# Side-chain variation in a nanobody modelled against HigB-2

HigB-2 is the toxin of a bacterial toxin–antitoxin system. The site considered here spans helices near both ends of its chain, together with neighbouring strands and loops, and mixes hydrophobic and charged side chains.

Target sequence: MEFIETPTFTCMITALLADDEYLGLQTVLVQDPSCGDVIKNGGGIRKMRYAAQGRGKSGGIRVIYYWIKDEHQIYTLVAYPKARKDTLSDREVAILREFVKEL

Starting nanobody (VHH) sequence: EVQVVESGGGLVQPGGSLRLSCAASGFSFSTGLVLIGWYRQAPGNQHERVAIIALGDRIKYPDSVKGRFTISRDNAKNTGYLQMNSLKSEDTAVYYCATKVLDPNFRGGYYWGQGTQVTVSS

The two are predicted to dock like this:
């Protein structure tokens, strides 16, 4: 499985997770790339929920990603804490759809 | 404010070359989600996409320009490029750079330049 991070995702995930916690996130996605819910009208983007073990009540994040099964690739697009945002707006979904439309 | 400005158009003879530039401001190619595309419109026609750099540096061209046009970008200069070789009269159009951008605060959108004229004529 190849992980392709966007620069925005790299910036966000580095601020949200320690390296070993991010490895845990990647392990979840390798074991089950379909674990995230497909976002309606997102062109195939998915939202997964992740909380690193030992993080307690403040550790929940959301990861938006796109899985290309035939190429064994996961594009990690954005990440954010649940407390900041849980549901993407229709505008945000439309923008993200345009990014994956060409993949 | 995100802005894009095209430059490098002009009059050229058939078989000639031009290099178009797309200078972006108000957004960093190095830290955001960025798609860069070049589009053209001749009078009476709809916009045609002639090149795109997608996520993961995936590049696509339609058959009408494949082998003649090359899209590239320089993240340090915040600039996209379209190298156009072996130009034909059919390539005469206004060329637009279009960007789709999103930052870590979910700010962004779709930005088009005002266009640069390319005229291929004897």
């Amino acid at each position: 499985m190849e992980f392709i991070e966007t620069p925005t995702f790299t910036c966000m995930i580095t601020a949200l997770l320690a390296d070993d916690e991010y490895l845990g996130l990647q392990t979840v996605l390798v074991q089950d790339p379909s674990c995230g819910d497909v976002i309606k009208n997102g062109g195939g983007i998915r939202k997964m929920r992740y909380a690193a073990q030992g993080r307690g009540k403040s550790g929940g994040i959301r990861v938006i990603y796109y899985w290309i099964k035939d190429e064994h690739q996961i594009y990690t697009l954005v990440a954010y804490p649940k407390a900041r945002k849980d549901t993407l707006s229709d505008r945000e979904v439309a923008i993200l759809r345009e990014f994956v439309k060409e993949l | 404010e995100v802005q894009v400005v095209e430059s490098g158009g002009g009059l050229v003879q058939p078989g000639g070359s031009l290099r178009l530039s797309c200078a972006a401001s108000g957004f960093s190619f190095s830290t955001g989600l960025v798609l860069i595309g070049w589009y053209r419109q001749a009078p009476g026609n709809q916009h045609e996409r002639v090149a795109i750099i997608a996520l993961g540096d995936r590049i696509k061209y339609p058959d009408s320009v494949k082998g003649r046009f090359t899209i590239s970008r320089d993240n340090a200069k915040n600039t996209g490029y379209l190298q156009m070789n072996s130009l034909k009269s059919e390539d005469t159009a206004v060329y637009y750079c279009a960007t789709k951008v999103l930052d870590p605060n979910f700010r962004g959108g779709y930005y088009w330049g005002q266009g640069t004229q390319v005229t291929v004529s004897s």

Nothing here has been assayed: all structures and all effects on binding are model predictions. Residues are numbered sequentially along each chain, not by an antibody scheme. Each design is made from, and compared with, the reference, meaning the best design so far. All mutations lie in the nanobody's binding loops, CDR1 to CDR3.

## 1. Position 35

Glycine in place of Leu35, in CDR1, gives a large predicted loss in binding. The leucine rests against target Phe99, whereas the mutant cannot be placed reliably on the target. Removing the side chain probably leaves a gap beside the ring and may also loosen the backbone.

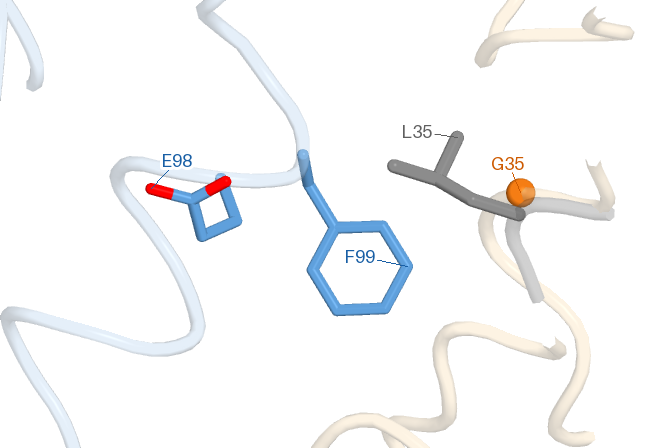
Glycine (orange) in place of Leu35 (gray), overlaid on the reference pose, with target Glu98 and Phe99 (blue). Each close-up shows one of several predicted models, with close polar atoms joined by dashes; the text counts only contacts that most of the models share.

## 2. Position 109

Leucine in place of Gly109, in CDR3, brings a large predicted loss. The glycine only grazes target Arg91, so lost contacts do not explain why the mutant has no dependable binding pose. The loop may need glycine's small size or backbone freedom here.

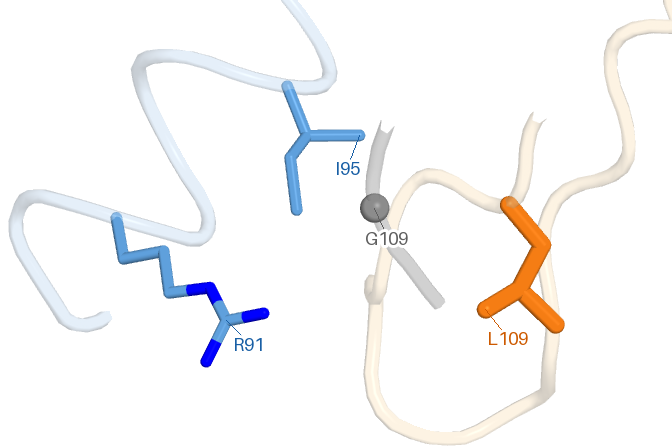
Leucine in place of Gly109, with target Arg91 and Ile95.

## 3. Positions 34 and 102

With isoleucine in place of Val34 (CDR1) and aspartate in place of Leu102 (CDR3), the predicted loss is large. Val34 hardly reaches target Phe99, while Leu102 lies against target Ile95, Leu96 and Phe99. No convincing complex emerges for the mutant. A charge in that hydrophobic patch is a plausible cause, although the design does not separate the two mutations.

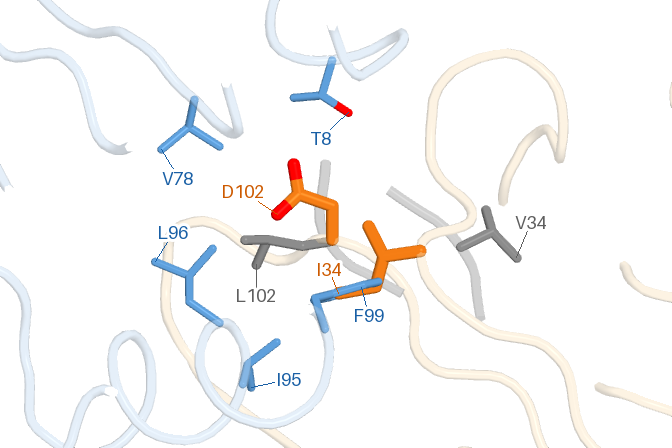
Aspartate in place of Leu102 and isoleucine in place of Val34, overlaid on the reference pose, with target Ile95, Leu96 and Phe99.

## 4. Position 106

Arginine in place of Phe106, in CDR3, causes a large predicted loss. The phenyl ring sits among target Val78, Tyr80, Lys85, Leu88 and Glu92; with arginine, the nanobody's placement becomes uncertain. This partly hydrophobic surface probably cannot repay the cost of stripping water from a charged group.

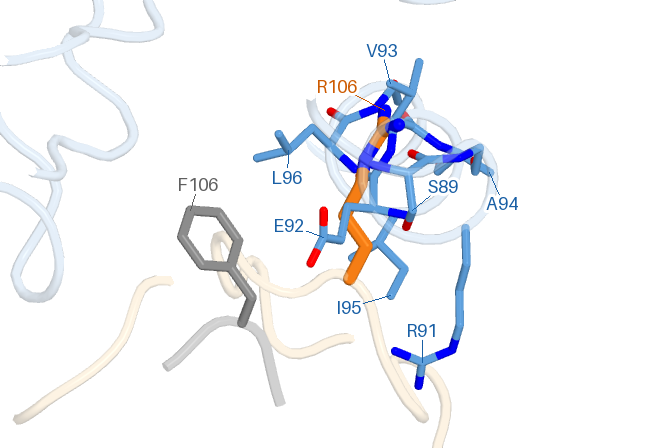
Arginine in place of Phe106, overlaid on the reference pose, with the target segment from Ser89 to Arg97.

## 5. Position 108

Threonine in place of Gly108, in CDR3, leaves predicted binding essentially unchanged. It keeps the backbone hydrogen bond to target Arg91, adds a side-chain bond to it, and touches target Glu92 and Ile95. Nearby loop residues gain contacts with target Cys11 and Arg84, but nanobody Leu102 parts from target Ile95 and Phe99. These changes may cancel, and the mutation is not kept.

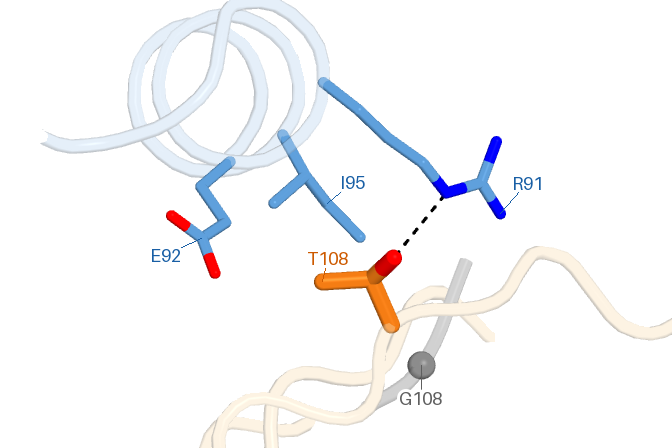
Threonine in place of Gly108, with target Arg91, Glu92 and Ile95.

## 6. Positions 31 and 58

Aspartate in place of Thr31 (CDR1), together with tyrosine in place of Arg58 (CDR2), produces a large predicted loss. In the reference, the Thr31 backbone hydrogen-bonds to target Thr8. Arg58 forms a salt bridge with target Glu71, bonds to target Tyr75 and leans on target Leu103. The mutant has no trustworthy pose. Both mutations make the nanobody more negative, which may suit this glutamate-bearing site poorly, but neither can be blamed alone.

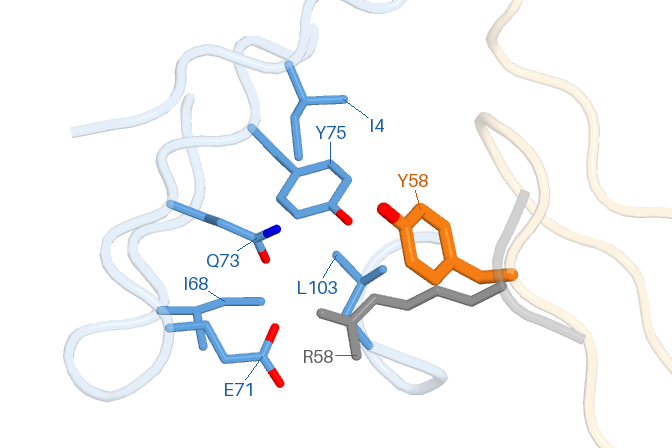
Tyrosine in place of Arg58, overlaid on the reference pose, with target Glu71, Tyr75 and Leu103.

## 7. Position 102

For asparagine in place of Leu102, the result is a large predicted loss. The leucine's packing against target Ile95, Leu96 and Phe99 gives way to a poorly defined complex. Asparagine is uncharged and not much smaller, which suggests that polarity is unwelcome in this patch even without a charge.

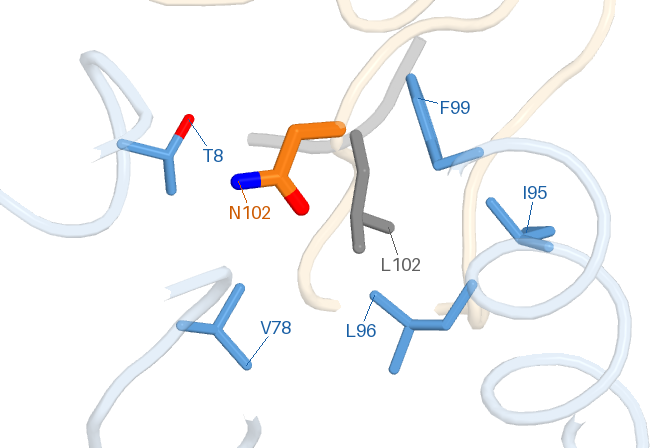
Asparagine in place of Leu102, overlaid on the reference pose, with target Ile95, Leu96 and Phe99.

## 8. Positions 58 and 106

Combining tyrosine in place of Arg58 with arginine in place of Phe106 leads to a large predicted loss. The design gives up both the charge paired with target Glu71 and the ring beside target Val78 and Tyr80, and its binding mode is unresolved. Since Arg106 alone is enough for such a loss in design 4, little can be inferred about Tyr58.

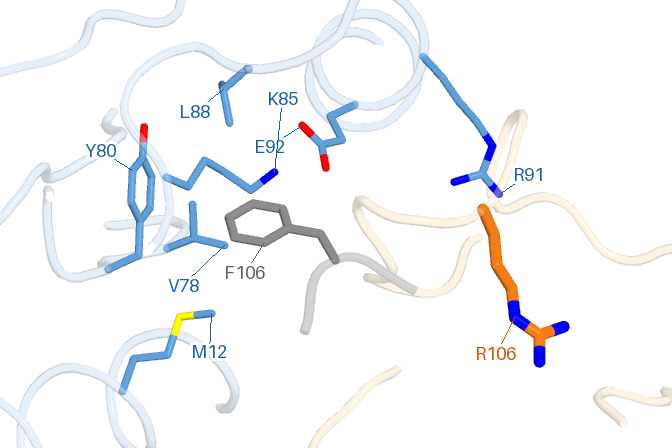
Arginine in place of Phe106, overlaid on the reference pose, with target Val78, Tyr80 and Leu88.

## 9. Position 35

Isoleucine in place of Leu35 is predicted to be neutral. Either isomer meets target Phe99, so the position of the branch seems to matter little. New contacts from nanobody Lys100 to target Phe99, and from the nanobody's Pro104 backbone to target Arg84, bring no clear benefit. The reference keeps leucine.

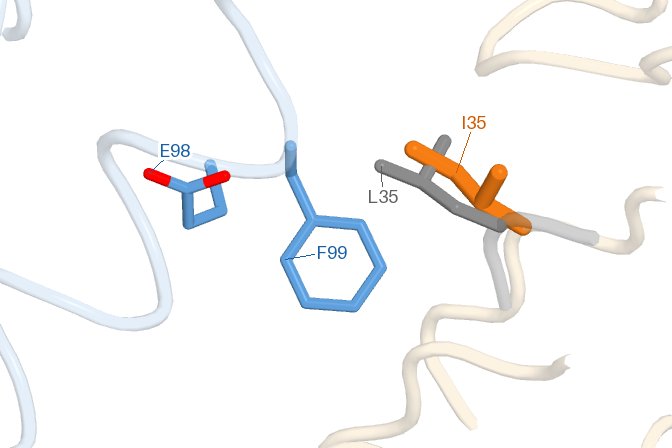
Isoleucine in place of Leu35, with target Glu98 and Phe99.

## 10. Position 56

Alanine in place of Gly56, in CDR2, makes no appreciable predicted difference. Like glycine, it only brushes target Ile4 and Tyr75. Elsewhere, nanobody Phe106 reaches target Met12, while the nanobody's Leu33, Leu55 and Leu102 shed some packing. The starting design remains the reference.

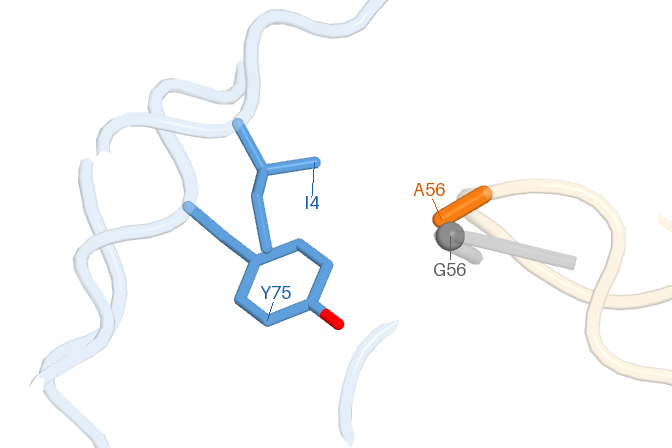
Alanine in place of Gly56, with target Ile4 and Tyr75.

## 11. Position 100

Leucine in place of Lys100, in CDR3, gives a large predicted gain. The lysine's salt bridge with target Glu98 is exchanged for packing against both that glutamate and target Phe99. Salt bridges often yield little net energy because water competes for the charges, and covering the aromatic ring is probably worth more. This design becomes the reference.

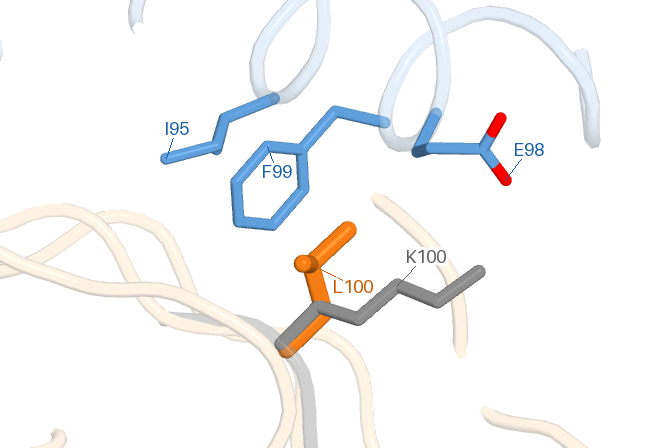
Leucine in place of Lys100, with target Ile95, Glu98 and Phe99.

## 12. Position 56

With phenylalanine in place of Gly56, predicted binding stays about level. Where glycine makes scant contact, the ring spreads across target Ile4, Glu5, Thr6, Tyr75 and Leu103. However, nanobody Leu55 leaves target Thr6 and Tyr75, and nanobody Arg58 loses its salt bridge with target Glu71. The ring appears to gain at its neighbours' expense, and it is not carried forward.

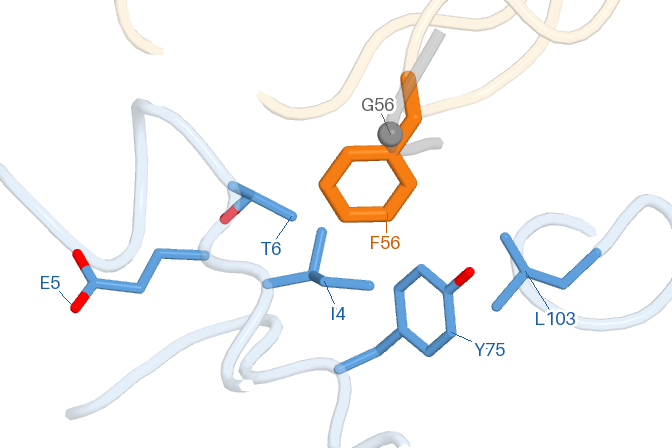
Phenylalanine in place of Gly56, with target Ile4, Glu5, Thr6, Tyr75 and Leu103.

## 13. Position 106

Asparagine in place of Phe106 results in a predicted loss. The short amide skims target Lys85, Arg91 and Glu92 and no longer reaches target Val78, Tyr80 or Leu88. Taken with the arginine result, this suggests that the position needs a large nonpolar group. Phenylalanine stays.

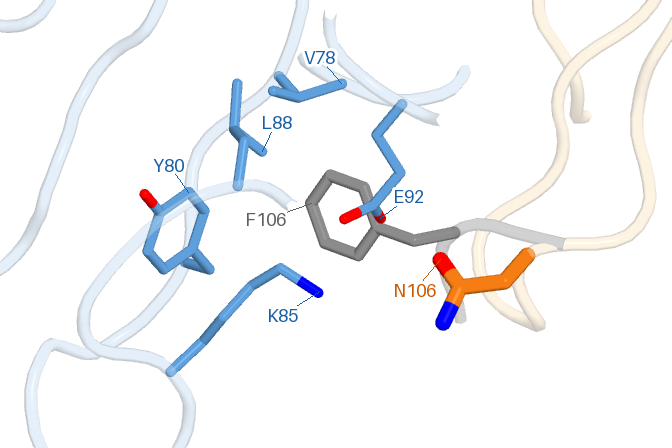
Asparagine in place of Phe106, with target Val78, Tyr80, Lys85, Leu88 and Glu92.

## 14. Position 35

Asparagine in place of Leu35 yields a predicted gain. The side chain still touches target Phe99, and nanobody Leu55 picks up a contact with target Leu103, but these contacts do not fully explain the gain. Alongside glycine and isoleucine, both tested before Leu100 was present, the result suggests that the position needs a medium-sized side chain that need not be hydrophobic. The reference now carries Asn35 and Leu100.

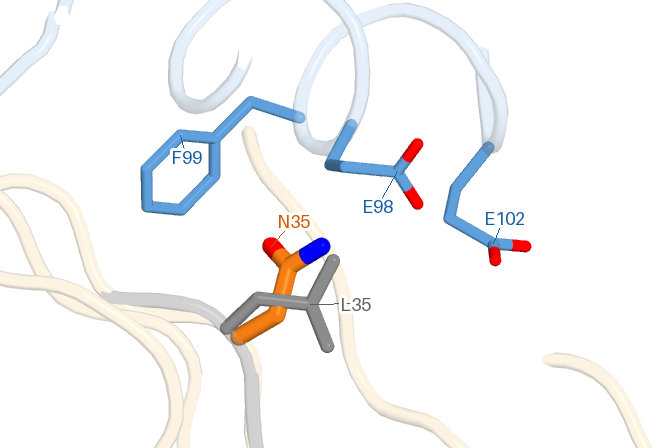
Asparagine in place of Leu35, with target Glu98, Phe99 and Glu102.

## 15. Position 102

Valine in place of Leu102 incurs a predicted loss. In the current reference the leucine contacts target Ile95 and Leu96, whereas valine meets only target Phe99. Nanobody Phe106 also loses touch with target Met12. Hydrophobic character alone thus seems insufficient without leucine's reach, and the reference is unchanged.

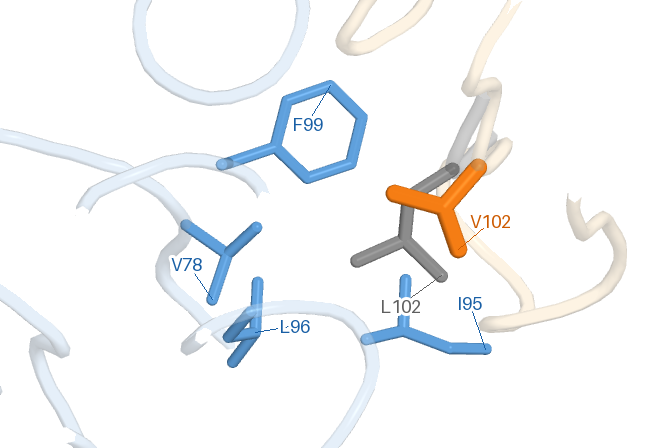
Valine in place of Leu102, with target Ile95, Leu96 and Phe99.

## 16. Positions 33 and 110

Alanine in place of Leu33 (CDR1) and lysine in place of Tyr110 (CDR3) together bring a predicted gain. Ala33 still contacts target Thr6 and Phe99 and keeps the backbone hydrogen bond to target Thr8, though it no longer packs against that threonine. Tyr110 hydrogen-bonds to target Glu98 in the reference, while Lys110 has no lasting partner on the target.

Elsewhere, target Thr8 exchanges its bonds to nanobody Thr31 for one to the nanobody's Leu102 backbone. Nanobody Ala54 and Arg58 gain contacts with target Glu102 and Gln73 respectively, and nanobody Asn105 loses a bond to target Arg84. The gain may reflect this resettling of the loops, but it cannot be assigned to either mutation. Both are kept.

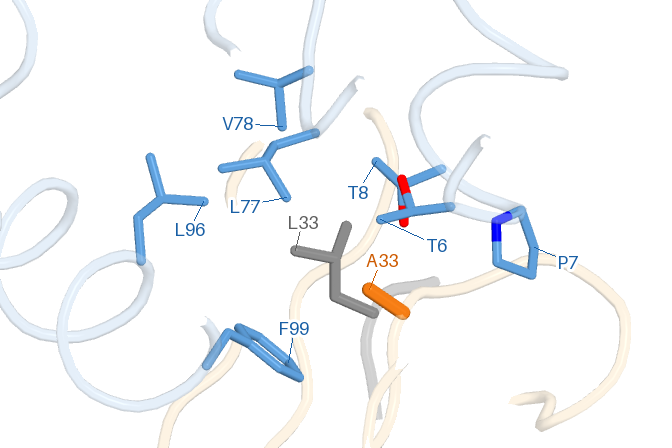
Alanine in place of Leu33, with target Thr6, Thr8 and Phe99.

## What the predictions favor

Design 16 is the best of the series. It carries Ala33, Asn35, Leu100 and Lys110 and shows a large predicted gain over the start, with a confidently modelled interface.

Final nanobody sequence: EVQVVESGGGLVQPGGSLRLSCAASGFSFSTGAVNIGWYRQAPGNQHERVAIIALGDRIKYPDSVKGRFTISRDNAKNTGYLQMNSLKSEDTAVYYCATLVLDPNFRGGKYWGQGTQVTVSS

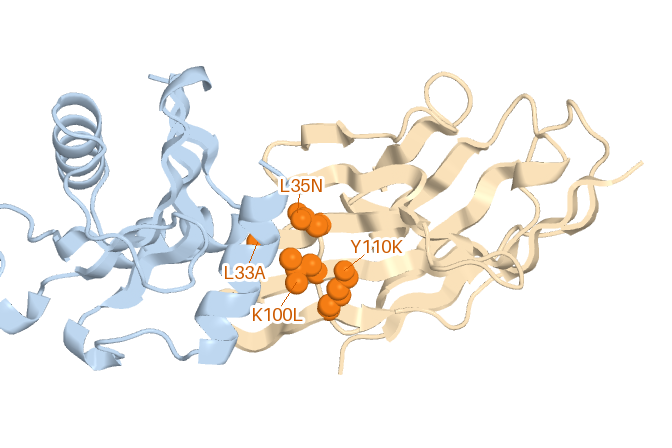
The final complex, with the target in pale blue, the nanobody in pale orange and the side chains that differ from the start as orange spheres.

The predictions favor nonpolar side chains at three CDR3 positions: leucine at 100 against target Glu98 and Phe99, leucine at 102 reaching target Ile95, Leu96 and Phe99, and phenylalanine at 106 beside target Met12, Val78, Tyr80 and Leu88. In CDR1 they favor a medium-sized residue at 35, with asparagine the best of those tried, and alanine at 33 when paired with lysine at 110.

Around this core, nanobody Arg49 and Lys60 pair with target Glu102, nanobody Arg58 pairs with target Glu71, and nanobody Leu55 covers target Tyr75 and Phe99. None of these is mutated alone, so their importance rests mainly on modelled contacts.

The changes to avoid are polar or charged residues at nanobody positions 102 and 106, a shorter side chain at 102, glycine at 35, leucine at 109, and Asp31 combined with Tyr58. Larger side chains at 56 and 108 are tolerated but offer no predicted gain, apparently because contacts made in one place are lost in another.